# Fitting a nanobody to a helix and its neighboring loops on a DUF3168 protein

How do you grip a helix that offers mostly small side chains, along with a tyrosine and a glutamate? Covering a charge or a loop backbone strips away water, and the binder has to make up for it. That is the problem at this site on the DUF3168 domain-containing protein from Thalassospira sp. MCCC 1A01428.

Target sequence: MVASIAVQAGLYGALTEALSCPVYEDVPVNATMPYVVFDNNLVLDADYISGAHERITFYLSVYSSYPGSLEAQTILGLIKQTLHQKRLALSAGVMEAMRVRRLTVSPDIEDETYIGSCTIEVMVQP

Starting nanobody (VHH): QVQLQESGGGLVQPGGSLRLSCAASGRTGSIPAASWFRQAPGKEREFVAVATEGNRYTFYADSVQGRFTVSRDDAKNTVYLQMNSLKPEDTAVYYCAIKQAVTPSYYERYWGQGTQVTVSS

This is the structural model for those sequences.
């Protein structure tokens, strides 16, 4: 639990530094697109495999009102470039691996918006 | 427009310390991120450290973790980098950078001119 907080803080800082759009943990009521948001995360205990480890999966969404998928794809690419196979210094715990996976972009049925999605899988030693 | 002025660079022996300062002046709005980068001769500029508003989140490149500390004084529009246990491989021009919200959905990055740090016997 403490490790997931430290990892999210590191991801937030890294993405805020790298991206030209806001990164939110809670989207403001009047947020304008584009933006990136942390949706949910999933923490799995991996102790039996390699000692005291946790596998944490963060779910991110990219919201874009640009006509077509290009802006969402570009932001997802920057997220991958920033995080994939990188190791972040954490305030608590030790990051052993990080992978950005499952990059997708889908149109929102109702509007001229595109929603990008990806997961960030992180292995930490608490 | 925003102007960034670094200071505090210089020549220092291995194991020594330096404190860099970066003052932001001109028209400043919200500054979501303030950061330090460095560029050694013949190398690409690399990230060193970032602090978000109010020092709420700080994080560092792996090569400097535990030795460098970034902080910001938002009342003075100044960002600092305390560099301890310096090594010859820390020799570089250090650049201050900020991200400033230009619109609610767009941040623009501004760079300082750089300050030289040389770690040498």

Every complex here is modeled, and every outcome is predicted rather than measured. Numbering is sequential along each chain, not by an antibody scheme. Each candidate is built on and compared with the template, the best design so far.

## 1. P104F+S105T

Carrying P104F+S105T, the complex appears less stable than the template. In the binder's CDR3, P104 grazes target P22 and T32, while S105 hydrogen-bonds to the backbone of target M33. The candidate has no reliable pose. Added bulk may crowd these loops, but neither edit can be singled out.

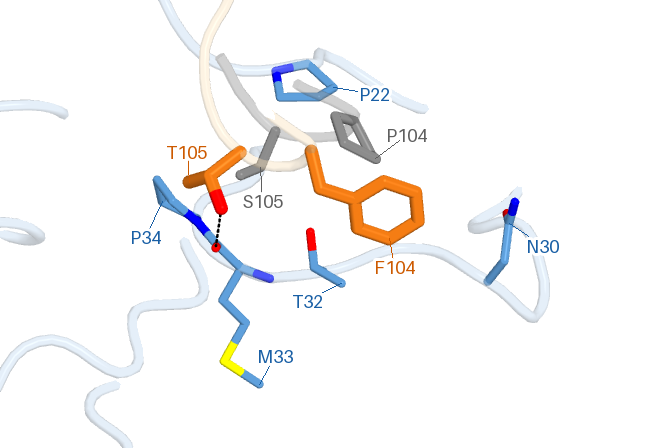
P104F+S105T near target P22, T32 and M33, with old side chains gray, new ones orange and target residues blue. The close-ups each come from a single predicted structure, whose polar contacts are dashed; the text follows the consensus of the predictions, so the two can differ.

## 2. S35D+V50I

For S35D+V50I, the predicted result is a loss of binding. Binder S35 in CDR1 hydrogen-bonds to target E17, and V50 in CDR2 rests against the same glutamate. The new contacts are uncertain. Aspartate could repel E17, or the larger isoleucine could crowd it.

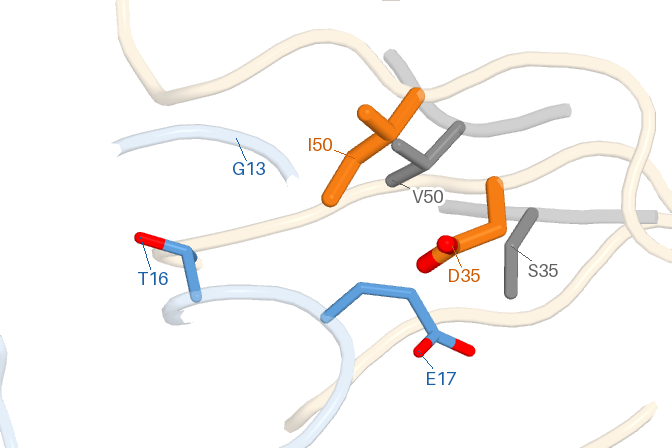
S35D+V50I beside target G13, T16 and E17.

## 3. S105F

With S105F, predicted affinity drops sharply. The serine that bonds to the backbone of target M33 gives way to a ring that cannot donate that bond, and no dependable pose emerges. Phenylalanine is plausibly too large to sit so close to the target loop.

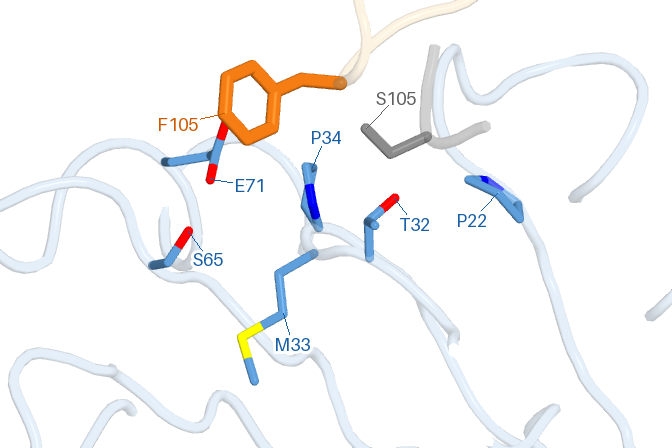
S105F laid onto the template's pose, near target T32, M33 and P34.

## 4. K99Y+R109L

With K99Y+R109L in place, the binder is expected to bind far worse. In CDR3, K99 hydrogen-bonds to the backbone of target E17, A18 and L19. Binder R109 both bonds to the E17 backbone and forms a salt bridge with its side chain. The replacements cannot be placed confidently, but removing both positive charges probably leaves this acidic, carbonyl-rich helix end poorly matched.

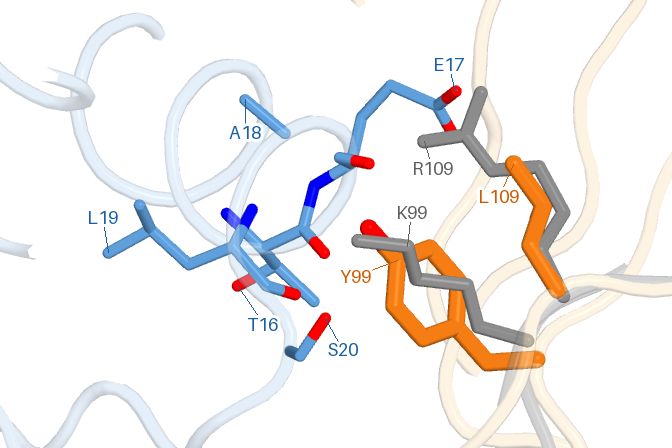
K99Y+R109L laid onto the template's pose, around target E17, A18 and L19.

## 5. Y57S

In the modeled complex, Y57S is an affinity-enhancing edit. Binder Y57 in CDR2 lies against target A9 and Y12 and hydrogen-bonds to target E25. Serine trades all that for a hydrogen bond to the A9 backbone, perhaps letting CDR2 settle more comfortably against the helix. Y57S enters the template.

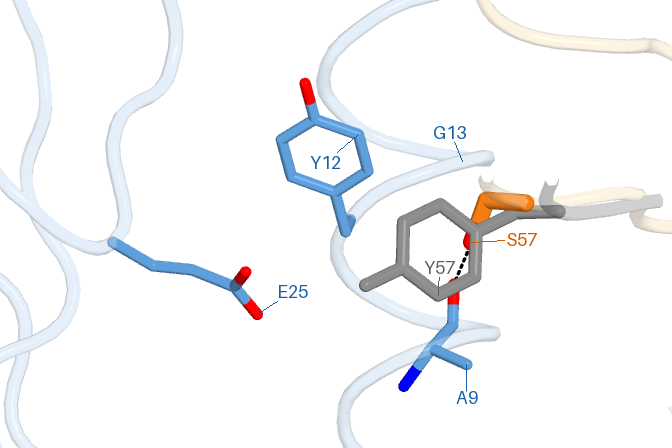
Y57S with target A9, Y12 and E25.

## 6. Y107K

Consider Y107K, which greatly worsens predicted binding. Binder Y107 in CDR3 lies across target S20, C21 and P22, and its backbone hydrogen-bonds to that of S20. Lysine yields no trustworthy pose, suggesting that this template relies on the ring to seat the loop. The tyrosine stays.

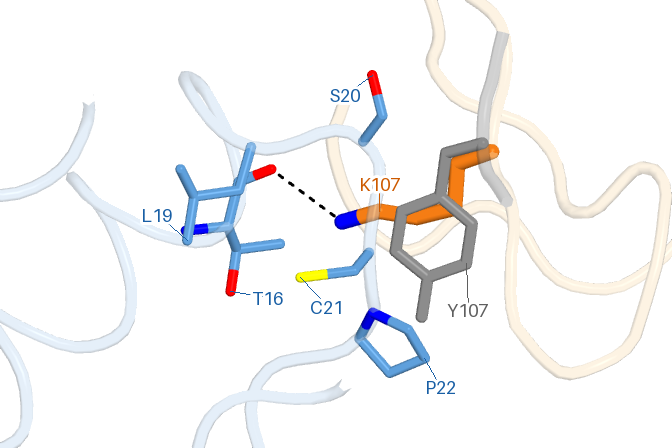
Y107K beside target S20, C21 and P22.

## 7. Y106L+Y107K

Carrying Y106L+Y107K, the modeled complex appears far less stable than the template. Binder Y106 leans on target S20, so this pair removes both rings from that loop, and the new geometry is unresolved. Y107K alone already does badly, so we learn only that leucine does not rescue it here.

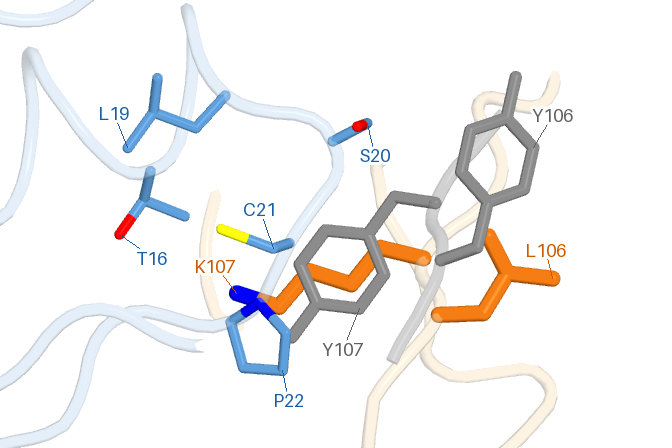
Y106L+Y107K along target L19 through P22.

## 8. T52I

For T52I, the computed result is a large loss of binding. Binder T52 in CDR2 sits against target Y12. Isoleucine keeps the branching but replaces the hydroxyl with a larger, nonpolar group. Without a reliable pose, crowding and lost polarity both remain possible causes.

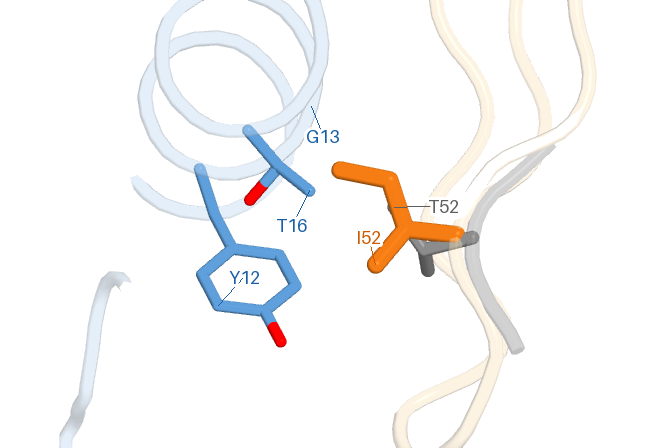
T52I laid onto the template's pose, near target Y12, G13 and T16.

## 9. P32W+F59R

Given P32W+F59R, affinity is expected to fall steeply. Binder P32 in CDR1 only brushes target T16, while F59 in CDR2 contacts target A14 and L88. Neither replacement is placed with confidence. Tryptophan might distort or crowd its loop, and arginine might bury a charge against nonpolar residues, but the pair does not separate these effects.

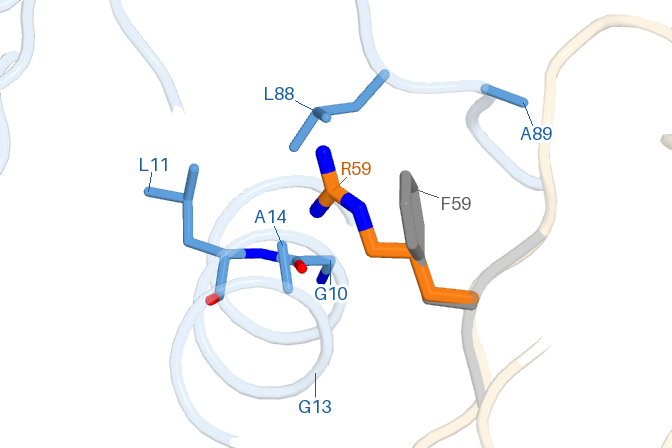
F59R laid onto the template's pose, near target G10, A14 and L88.

## 10. S57Y+Y107R

With S57Y+Y107R in place, the binder is predicted to bind much worse. S57Y undoes the gain from candidate 5, removing the serine that bonds to target A9. Y107R takes the ring away from target S20 through P22. The new contacts are unclear, though both edits plausibly contribute.

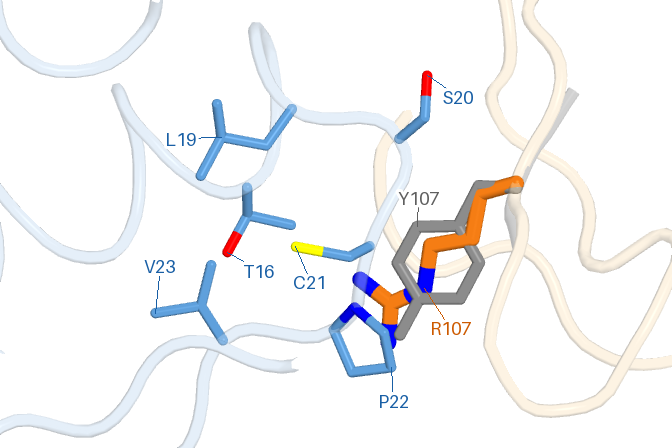
Y107R beside target S20, C21 and P22.

## 11. S105G

In the modeled complex, S105G is roughly affinity-neutral. Binder S105 touches target T32 and bonds to the M33 backbone, whereas glycine only skims the nearby loops. Its neighbors adjust: binder P104 now rests on T32, and binder Y106 leaves target S20 to contact target P34 and hydrogen-bond to target E71. These gains may offset the losses, so the serine hydroxyl looks dispensable. The template keeps S105.

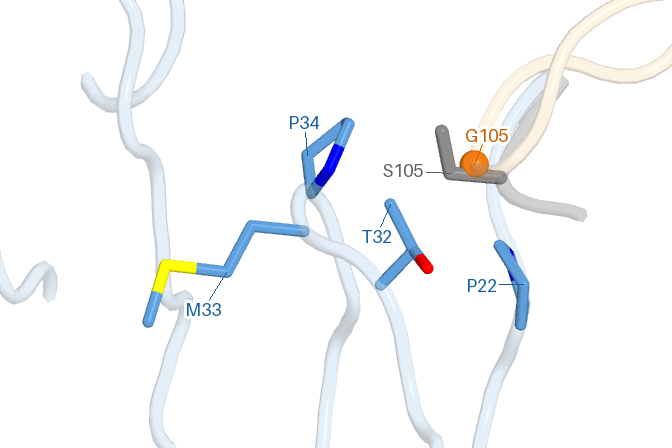
S105G with target P22, T32, M33 and P34.

## 12. T52S

Consider T52S, which makes predicted binding much worse. Serine keeps the contact with target Y12 and adds a hydrogen bond to target E25, while binder A33 loses its packing against target T16. These contacts do not readily explain so large a drop. Since isoleucine also does badly, threonine's particular size and shape may be what fits.

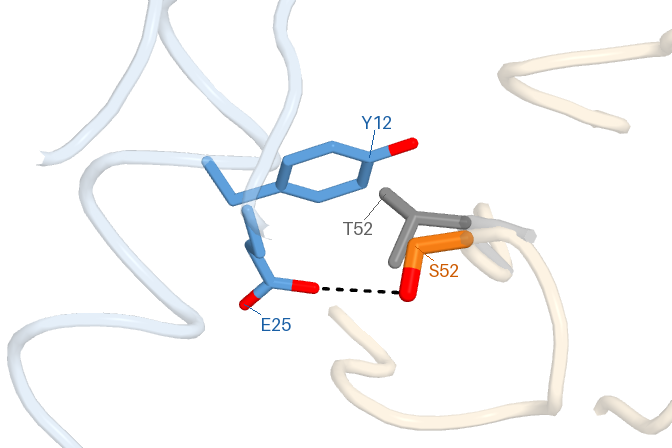
T52S near target Y12 and E25, with the old binder laid onto the new pose.

## 13. Q100V+Y106L

Carrying Q100V+Y106L, the modeled complex appears more stable than the template. In CDR3, position 100 makes no lasting target contact as either residue, and L106 only grazes target S20, where tyrosine had packed. The contacts do not explain the gain. A change in the loop's preferred shape is possible, but neither edit can take the credit alone. Both enter the template.

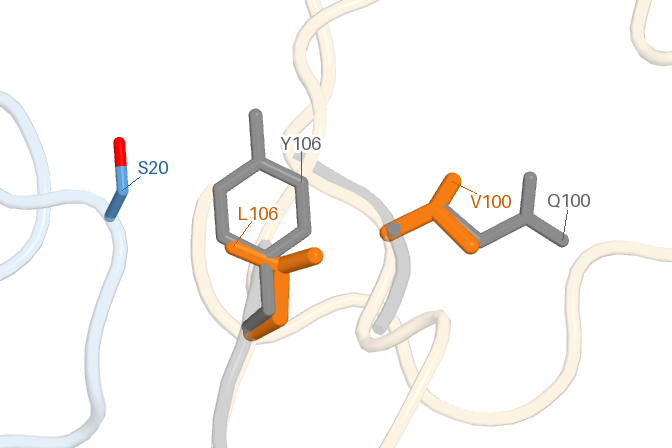
Q100V+Y106L with target S20.

## 14. S105V

For S105V, the predicted result is a heavy loss of binding. Serine contacts target T32 and the M33 backbone, while valine gives no settled pose. Glycine was tolerated, but valine, phenylalanine and the pair containing threonine all lose, which suggests that limited room matters more than the hydrogen bond.

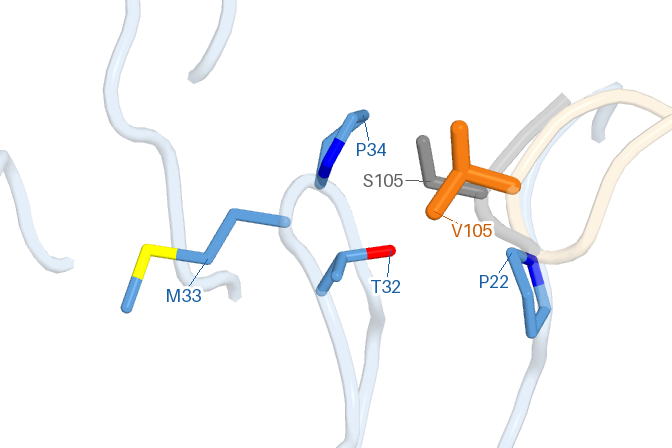
S105V near target T32, M33 and P34.

## 15. K99R

With K99R, affinity is expected to increase. Binder K99 in this template hydrogen-bonds to the backbone of target T16, E17 and L19. Arginine bonds to that of E17, A18 and L19, and still lies against E17. Its broad guanidinium group keeps the charge and may suit the carbonyls at the helix end better.

Elsewhere, binder V50 gains contact with target G13 and binder D62 forms a salt bridge with target R87, while binder T52 loses contact with target T16. Some of the benefit may therefore come from a shift in seating. K99R is carried forward.

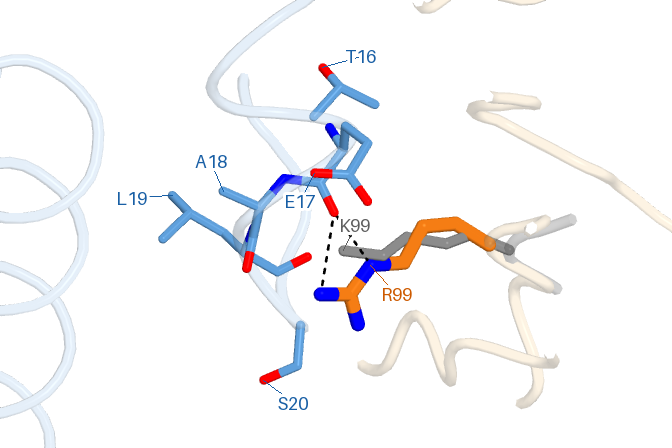
K99R among target T16, E17, A18 and L19.

## 16. F59A+Y107K

With F59A+Y107K in place, the binder is predicted to bind better. Binder F59 covers target G10, A14 and L88, whereas alanine touches only G10. Binder K107 keeps the backbone pairing with target S20, lies against T16 and S20, and adds hydrogen bonds to the backbone of L19 and C21. Binder T52 regains target T16 and binder D62 packs against target R87, though binder S105 loses its bond to target M33.

Y107K did badly in candidates 6 and 7, so context matters. Trimming position 59 may let lysine reach the loop's carbonyls, but F59A is never tested alone, and the template has also acquired Q100V and K99R since then. Both edits are kept.

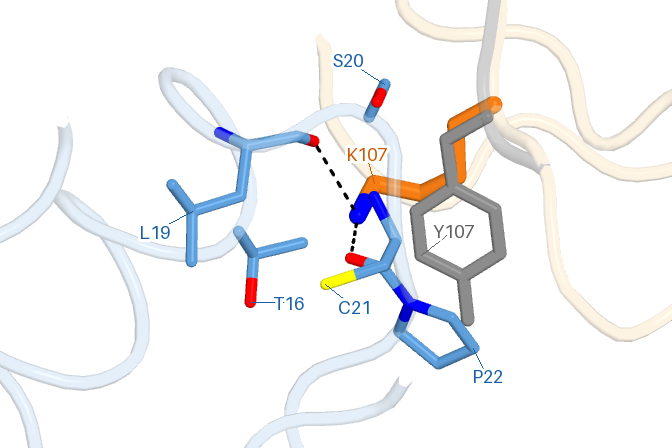
Y107K with target T16, L19, S20 and C21.

## What this target wants from a binder

Candidate 16 is the best design overall, carrying Y57S+F59A+K99R+Q100V+Y106L+Y107K. It is predicted to bind far better than the start, with a confidently modeled interface.

Final sequence: QVQLQESGGGLVQPGGSLRLSCAASGRTGSIPAASWFRQAPGKEREFVAVATEGNRSTAYADSVQGRFTVSRDDAKNTVYLQMNSLKPEDTAVYYCAIRVAVTPSLKERYWGQGTQVTVSS

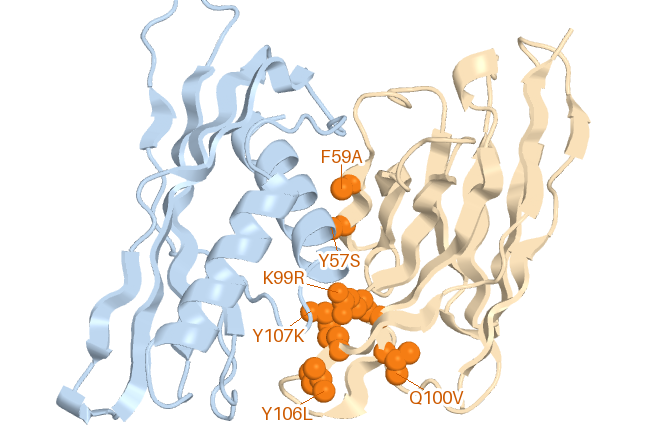
The whole final complex, with the target pale blue, the binder pale orange and side chains that differ from the start as orange spheres.

The predictions favor positive hydrogen-bond donors around target E17 and the backbone just beyond it. Binder R99 and R109 fill that role, while A33, F37 and V50 pack around the glutamate. Binder position 107 pairs with the backbone of target S20. Lysine is favored there only alongside F59A in the late template, and tyrosine does better in the earlier setting.

Along the helix, they favor threonine at binder 52, serine at 57 and, together with K107, alanine at 59. The framework extends the interface, with binder D62 meeting target R87, and binder Y60 and Q65 meeting target A89. Binder V100 and L106 are favored as a pair, for unclear reasons.

They argue against anything larger than serine at binder 105, isoleucine or serine at 52, and removing the charges at 99 and 109 together. The pairs S35D+V50I and P32W+F59R are also disfavored.